Engineer: The target is a DUF4258 domain-containing protein: MKDNIYFKVKTPLYKEIRITKEYWDFVKTVKHPNMEGKEKEIIKTLKDPEFIRKSNKDERVYLYYKSTGNRYICVACKHLNGEGFIITTYITDRLKEGEEIWRKSY

The starting binder is an antibody Fv: VH: QVQLVQSGAEVKKPGASVKVSCKASGYTFTDIAIHWVRQAPGQGLEWMGYIDPKNGDTKYNEKFRGKATMTSDTSASTAYMELSSLRSDDTAVYYCARDNGYTPELAYWGQGTTVTVSS VL: DIVMTQSPSTLSASVGDRVTITCKASQDISFFLAWYQQKPGKAPKLLISDIDLLRSGVPSRFSGSGSGTEFTLTISSLQPDDFATYFCQQALLLPTTFGQGTKLEIK

Predicted complex (target, then binder):
């Protein structure tokens, strides 16, 4: 492995999701600057989501959701085999796409 | 069906500017970014940047910052790219393309607009 | 910027041949690798996403493999319709970058 892994998280779908430091810098400076400093919330969303949607736009993308106040944190991940990669993350009040494939049981 | 239709070929003199249009249909225009890609004659593909039509945000390849200006008109479902201070080495085919909503992978492409810059 | 280097630049082959095109990335791009086909006068067409995910409508004779920094596109039995130029693309970081292209010529 030549990339510097920043963190990785095993999810309820038994996927080991990772992100490199270089890609996290890209997300927090270019894609969604308001996510800077929210690594703990992102890890919690992947480890213990409230629900997961499969994207209608990309068949290997899964959207992990967890409530944060009256909105949601979304972590979009691309899955390949038993692993995956965080491709973006944001805070949203709308569930714009995808079909729910998993929901937390109590 | 997703479709991107570009404006026709342009012939310009050095120093002029040109504005290429890209009209989108078959999906909600504001949902997905529109990218611009350049291909000089006999050459490969160069990514120029994108515009997010939802809010007008742009990201440029630094090579084209100051050369290209990307805009959109949501009421017309149309993206635009303007090239300024044209030189002969700006002669190329310019494509608009739509990504997949997450990464700059480009599944849908316009037919291309040939811009020729000659004195 | 991530440099994508394709080999060969030009490939001559006969109908029915198995053809392999290689793409190398200057750094690890995980599985964010796409392949495009372009015929003269036409826009590029996305063939393969995520190293090996064949796009809808693309013939099954096309396949992709690789990981990290080294990737291949394979055409298992070359057909006349496959005469084109092929590009790889890294879709991980901006600026997104393409290989310089491989022109496939059918003899």
């Amino acid at each position: 492995m030549k990339d510097n892994i920043y963190f990785k998280v095993k999810t309820p779908l038994y996927k080991e999701i990772r992100i490199t430091k270089e890609y996290w810098d890209f997300v927090k400076t270019v894609k969604h600057p308001n996510m800077e400093g929210k690594e703990k919330e992102i890890i919690k969303t992947l480890k213990d989501p409230e629900f997961i949607r499969k994207s209608n736009k990309d068949e290997r993308v899964y959207l992990y959701y967890k409530s944060t106040g009256n909105r949601y944190i979304c972590v979009a991940c691309k899955h390949l085999n038993g692993e995956g990669f965080i491709i973006t993350t944001y805070i949203t009040d709308r569930l714009k796409e995808g079909e729910e494939i998993w929901r937390k049981s109590y | 069906q997703v479709q991107l239709v570009q404006s026709g070929a342009e012939v310009k003199k050095p120093g002029a500017s040109v504005k290429v249009s890209c009209k989108a249909s078959g999906y909600t225009f504001t949902d997905i970014a529109i990218h611009w890609v350049r291909q000089a004659p006999g050459q490969g593909l160069e990514w120029m940047g994108y515009i997010d039509p939802k809010n007008g945000d742009t990201k440029y390849n630094e090579k084209f910052r100051g050369k290209a200006t990307m805009t959109s008109d949501t009421s017309a479902s149309t993206a635009y790219m303007e090239l300024s201070s044209l030189r002969s080495d700006d002669t190329a085919v310019y494509y608009c393309a739509r990504d997949n909503g997450y990464t700059p992978e480009l599944a849908y492409w316009g037919q291309g607009t040939t811009v020729t810059v000659s004195s | 910027d991530i440099v994508m280097t394709q080999s060969p630049s030009t490939l001559s082959a006969s109908v029915g041949d198995r053809v392999t095109i290689t793409c190398k990335a200057s750094q690890d791009i995980s599985f964010f690798l796409a392949w495009y086909q372009q015929k003269p006068g036409k826009a590029p067409k996305l063939l393969i996403s995520d190293i090996d995910l064949l796009r809808s409508g693309v013939p099954s004779r096309f396949s992709g493999s690789g990981s990290g920094t080294e990737f291949t596109l394979t055409i298992s039995s070359l057909q006349p319709d496959d005469f084109a130029t092929y590009f790889c693309q890294q879709a991980l970081l901006l600026p997104t970058t393409f290989g310089q292209g491989t022109k496939l010529e059918i003899k």

Where do they meet?

Analyst: H:Tyr102 sits among the target's Val61, Leu63, Ala76 and Ile87. The light chain covers the target's Tyr23, Phe26 and Phe85 and pairs acidic side chains with its Arg60 and Lys78. H: and L: mark the heavy and light chains, unprefixed residues are the target's, and numbering is sequential along each chain. All structures and binding changes here are computed, not measured.

Engineer: I'm thinking about L:phenylalanine 32 to valine. Worth it?

Analyst: Not for binding; no change is expected. This CDR-L1 ring lies against Phe85 and Ile87, while valine reaches only Phe85, so the Ile87 contact seems dispensable. The start remains the running best, and only improvements replace it.

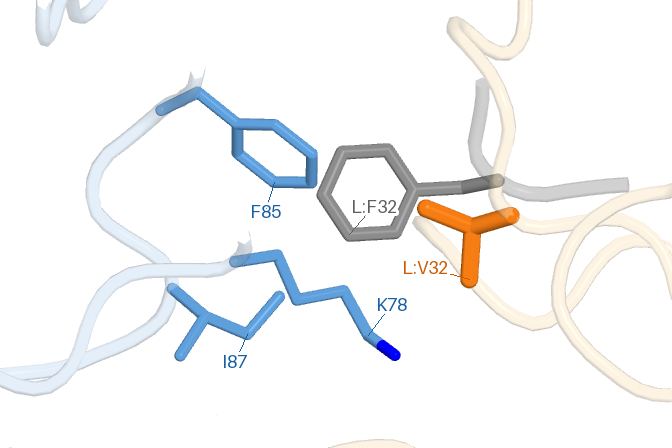
L:phenylalanine 32 to valine near Phe85 and Ile87, with the old side chain gray, the new one orange and target residues blue. In every panel, a dashed line is a polar contact in that particular model; the text counts only contacts that most of the models share.

Engineer: How does H:tyrosine 102 to leucine, with L:aspartate 52 to glutamate, alter the interaction?

Analyst: It is predicted to be greatly diminished. The CDR-H3 tyrosine combines hydrophobic packing with hydrogen bonds to Ser55 and Glu97, which leucine's side chain cannot make. L:Asp52 forms a salt bridge with Arg60. The variant cannot be placed reliably, and either mutation could be responsible.

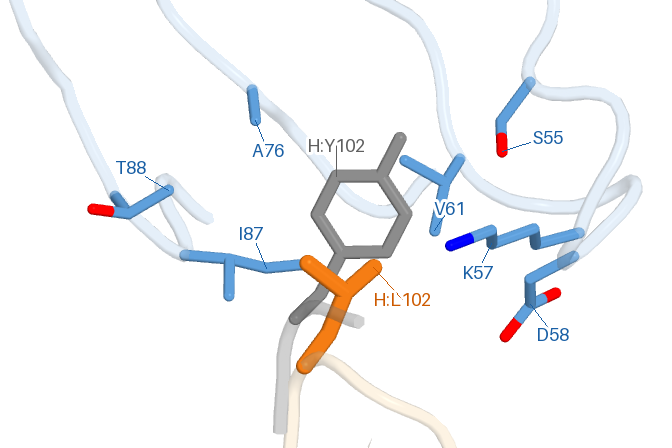
H:tyrosine 102 to leucine among Ser55, Val61, Ala76 and Ile87.

Engineer: Is binding diminished with L:serine 30 to tryptophan and L:phenylalanine 31 to glutamine?

Analyst: Yes, a large loss is predicted. L:Ser30 hydrogen-bonds to Arg18, and L:Phe31 rests against Lys78, Leu80, Gly84 and Phe85. Tryptophan may crowd the site while glutamine gives up aromatic packing, but there is no dependable structure to check this against.

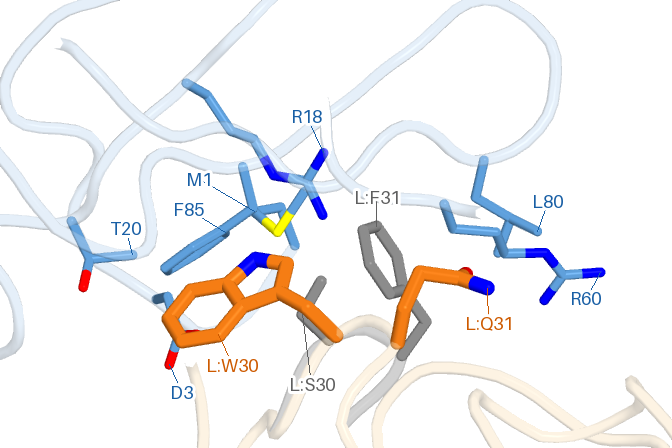
L:serine 30 to tryptophan and L:phenylalanine 31 to glutamine, laid onto the earlier pose near Arg18, Leu80 and Phe85.

Engineer: Would L:leucine 53 to aspartate be worthwhile?

Analyst: Probably not; binding is predicted to fall sharply. This CDR-L2 leucine lies along Glu59 and Arg60. The variant's placement is uncertain, but Glu59 could repel another carboxylate on an already acidic loop.

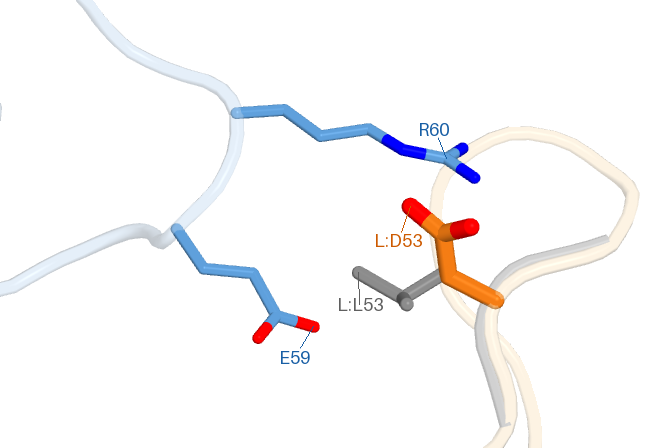
L:leucine 53 to aspartate, overlaid on the earlier pose beside Glu59 and Arg60.

Engineer: What happens with L:aspartate 50 to arginine plus L:aspartate 52 to tyrosine?

Analyst: The modelled interaction is much weaker. L:Asp50 pairs with Arg60 and Lys78, and L:Asp52 with Arg60. No trustworthy pose emerges, plausibly because the acids are gone and a positive charge now faces a basic patch.

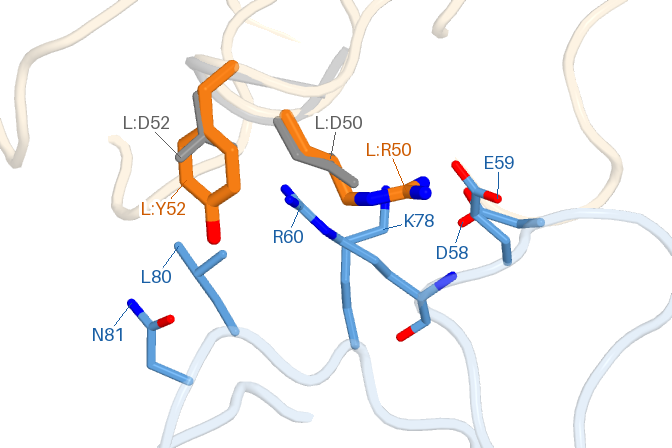
L:aspartate 50 to arginine and L:aspartate 52 to tyrosine, laid onto the earlier pose near Arg60 and Lys78.

Engineer: Does binding drop with H:lysine 54 to aspartate and L:phenylalanine 32 to glutamine?

Analyst: No, it is predicted to stay about level. H:Lys54 sits near the similarly charged Lys96, whereas aspartate finds no lasting partner. Glutamine trades the ring's packing for a hydrogen bond to Lys78. These effects may be small or may cancel, and neither mutation is kept.

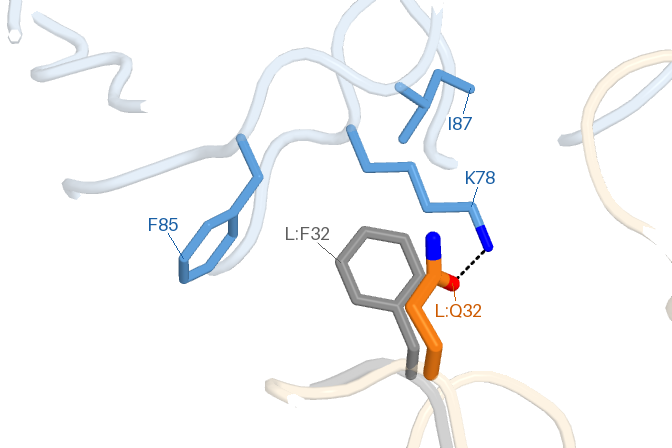
L:phenylalanine 32 to glutamine near Lys78, Phe85 and Ile87.

Engineer: Is L:leucine 53 to tyrosine worth making?

Analyst: Not for binding, which is expected to hold steady. Tyrosine keeps the packing against Glu59 and Arg60 and adds a hydrogen bond to Glu59. However, L:Ser30 loses Phe85 and L:Asp50 loses its backbone hydrogen bond with Arg60, perhaps offsetting that. The start is still the running best.

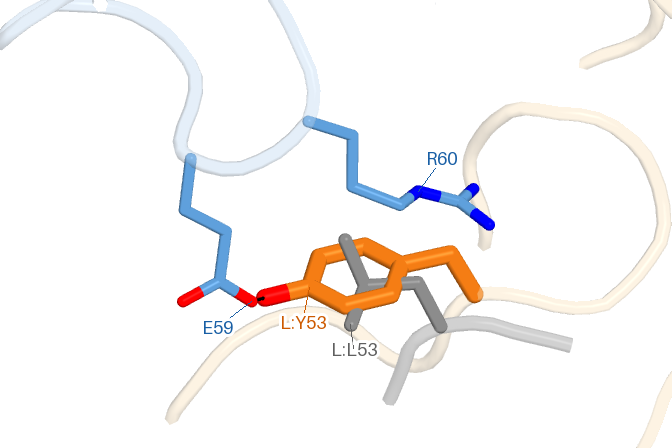
L:leucine 53 to tyrosine beside Glu59 and Arg60.

Engineer: Tell me the effect of H:lysine 54 to glutamate with L:serine 30 to aspartate.

Analyst: The predicted interaction is enhanced, and this becomes the running best. L:Asp30 turns the hydrogen bond with Arg18 into a salt bridge and still touches Phe85. H:Glu54 removes the positive charge near Lys96 without making a stable contact. Better charge matching probably outweighs the contacts lost by L:Asp50 and L:Leu93, though neither mutation is tested alone.

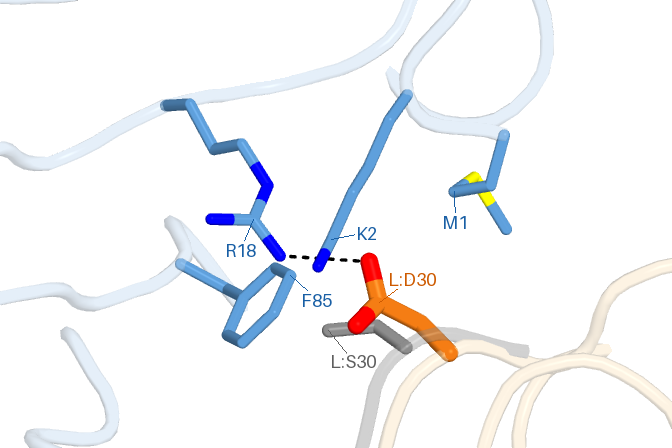
L:serine 30 to aspartate near Lys2, Arg18 and Phe85.

Engineer: On that background, does L:phenylalanine 31 to tyrosine diminish binding?

Analyst: No; a gain is predicted, and it is carried forward. The ring stays on Leu80 and Phe85 and now also touches and hydrogen-bonds to Glu83. The hydroxyl seems to suit this patch's polar edge. Elsewhere, L:Phe32 picks up Tyr23, while H:Asn100 loses its hydrogen bond to Asp58.

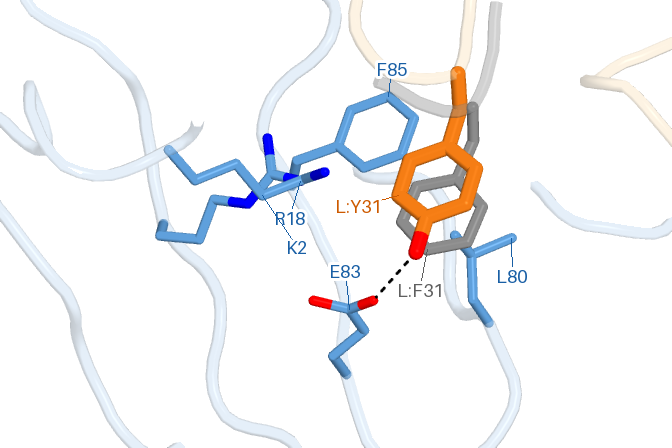
L:phenylalanine 31 to tyrosine beside Leu80, Glu83 and Phe85.

Engineer: What about L:leucine 92 to tyrosine? Worth it?

Analyst: Probably, yes. Binding is predicted to improve, so it joins the running best. This CDR-L3 position keeps its contact with Tyr23 and adds packing and a hydrogen bond with Glu22. The longer, polar-tipped side chain likely fits this helix better, even though L:Asp28 loses a hydrogen bond to the Met1 backbone.

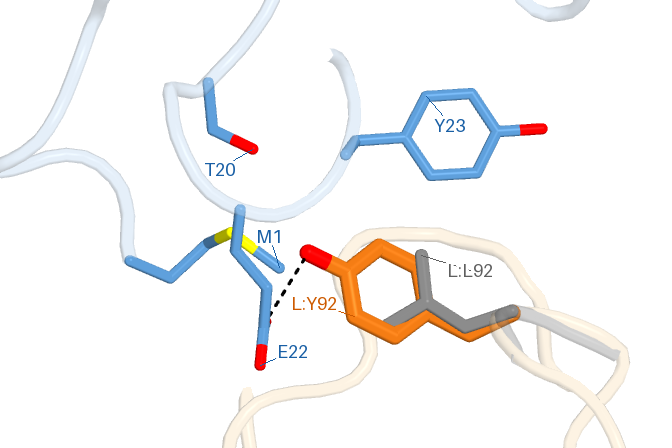
L:leucine 92 to tyrosine beside Glu22 and Tyr23.

Engineer: How do L:tyrosine 31 to aspartate and L:leucine 93 to tyrosine change the interaction?

Analyst: It is greatly diminished in the prediction. Aspartate removes the ring from Leu80 and Phe85 and could repel Glu83, while tyrosine may be too bulky where L:Leu93 meets Phe26. Both are inferences, since the variant has no reliable pose.

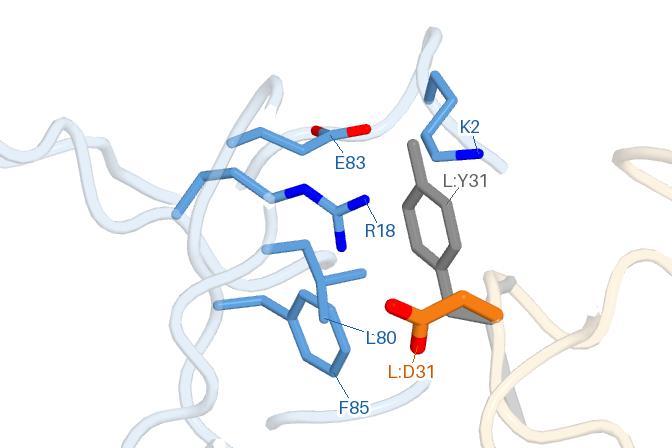
L:tyrosine 31 to aspartate, overlaid on the earlier pose near Leu80, Glu83 and Phe85.

Engineer: Is binding diminished by H:tyrosine 102 to leucine with L:tyrosine 31 to threonine?

Analyst: Yes, predicted binding falls steeply. Leucine keeps the backbone hydrogen bond with Lys31 but loses the bonds to Ser55 and Glu97, and its packing shrinks to Val61 and Ile87. Threonine touches Leu80 and bonds to Lys78 but gives up Glu83 and Phe85. L:Tyr92 also lets go of Glu22. Both missing rings may matter; this round cannot separate them.

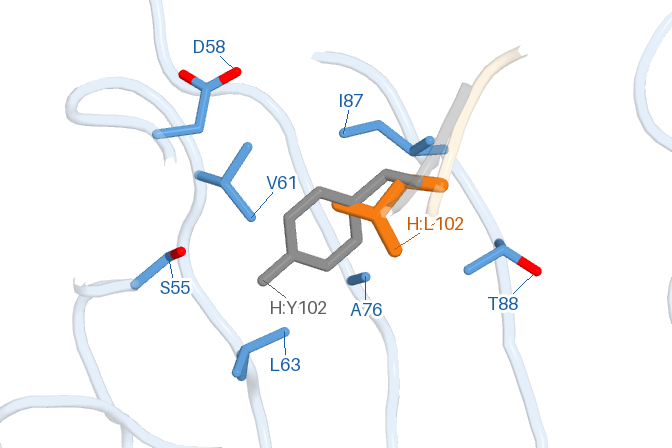
H:tyrosine 102 to leucine among Ser55, Val61, Leu63 and Ile87.

Engineer: Is there anything to gain from L:leucine 53 to glutamine?

Analyst: No change in binding is expected, so leucine stays. Glutamine touches and hydrogen-bonds to Arg60 but leaves Glu59, and L:Asp52 loses its salt bridge. That looks like an even trade at a position that tolerates several uncharged side chains.

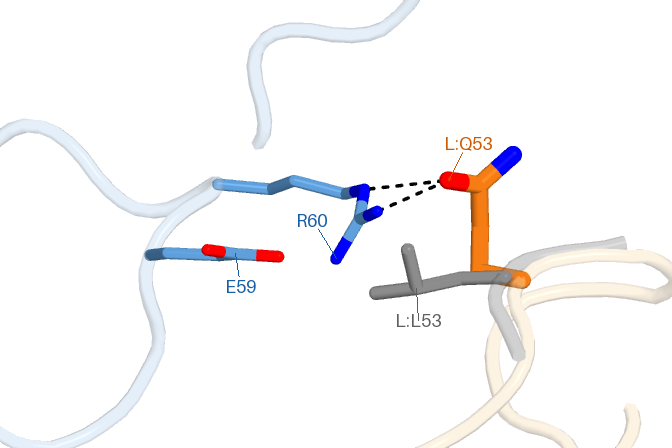
L:leucine 53 to glutamine beside Glu59 and Arg60.

Engineer: What does H:aspartate 31 to tyrosine do to the interaction?

Analyst: It is predicted to weaken. This CDR-H1 aspartate only grazes Lys57, whereas tyrosine lies against Arg94 and Lys96. L:Tyr31 loses its packing with Glu83, but the contacts do not clearly explain the decline.

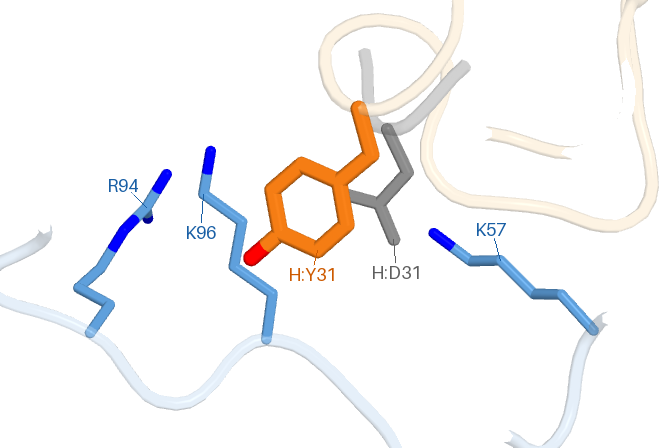
H:aspartate 31 to tyrosine near Lys57, Arg94 and Lys96.

Engineer: Does binding suffer with L:tyrosine 31 to phenylalanine and L:leucine 93 to glycine?

Analyst: Yes, a loss is predicted. Phenylalanine preserves the packing but cannot hydrogen-bond to Glu83, and glycine hardly reaches Phe26. H:Asn100 regains its bond to Asp58, apparently without compensating. The earlier round isolating the hydroxyl suggests its removal contributes, leaving glycine's share unknown.

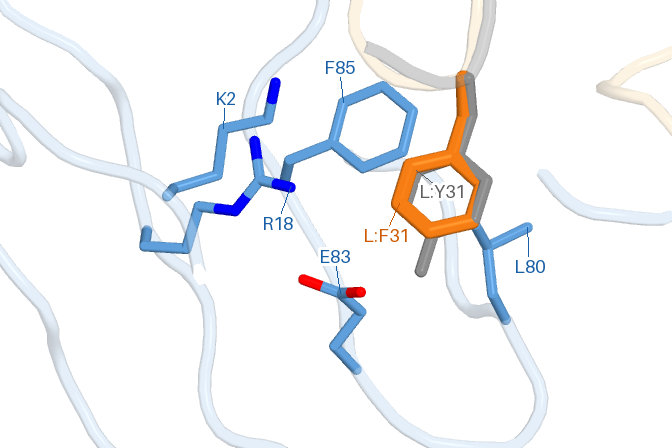
L:tyrosine 31 to phenylalanine beside Leu80, Glu83 and Phe85.

Engineer: And L:tyrosine 31 to phenylalanine with L:tyrosine 92 to arginine? Worth it?

Analyst: Probably not; binding is predicted to fall. Arginine keeps Tyr23, hydrogen-bonds to Thr20 and replaces tyrosine's contacts with Glu22 by a salt bridge. Meanwhile, the hydrogen bond to Glu83 disappears, as does a salt bridge between L:Asp30 and Lys2. The new contacts seem not to cover those losses, though arginine's own effect is unresolved.

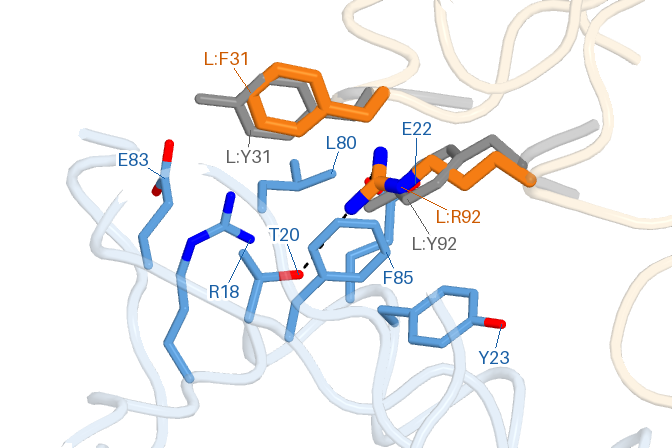
L:tyrosine 92 to arginine and L:tyrosine 31 to phenylalanine near Thr20, Glu22, Glu83 and Phe85.

Engineer: Which variant ranks highest overall?

Analyst: The one carrying H:Glu54, L:Asp30, L:Tyr31 and L:Tyr92. Its interface is confidently modelled, and its predicted binding is far better than the start's: VH: QVQLVQSGAEVKKPGASVKVSCKASGYTFTDIAIHWVRQAPGQGLEWMGYIDPENGDTKYNEKFRGKATMTSDTSASTAYMELSSLRSDDTAVYYCARDNGYTPELAYWGQGTTVTVSS VL: DIVMTQSPSTLSASVGDRVTITCKASQDIDYFLAWYQQKPGKAPKLLISDIDLLRSGVPSRFSGSGSGTEFTLTISSLQPDDFATYFCQQAYLLPTTFGQGTKLEIK

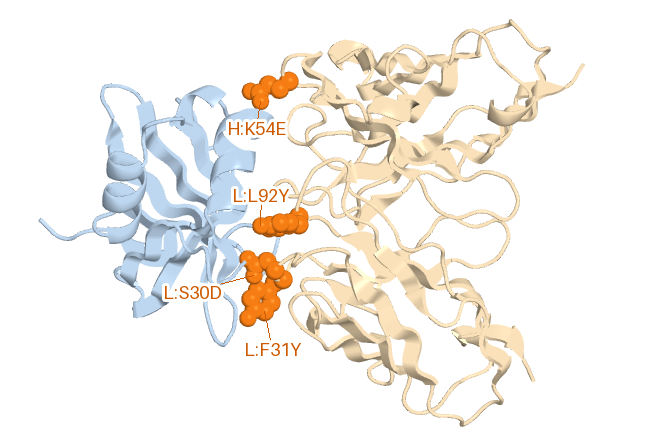
The whole final complex, with the target pale blue, the binder pale orange and side chains that differ from the start as orange spheres.

Engineer: So what does this target want from a binder?

Analyst: The predictions favor tyrosines that both pack and hydrogen-bond. Single mutations support L:Tyr31 beside Glu83 and L:Tyr92 beside Glu22. H:Tyr102 looks like the anchor, although it is only changed alongside other residues.

Paired mutations also point to acids facing the basic residues: L:Asp30 at Lys2 and Arg18, L:Asp50 at Arg60 and Lys78, and L:Asp52 at Arg60. L:Leu93 and L:Leu94 provide hydrophobic cover for Phe26, while L:Phe32 and L:Leu53 tolerate the uncharged replacements tried.

The predictions argue against aspartate at L:53 and tyrosine at H:31 and, less directly, against removing the CDR-L2 acids or the rings at H:102 and L:31.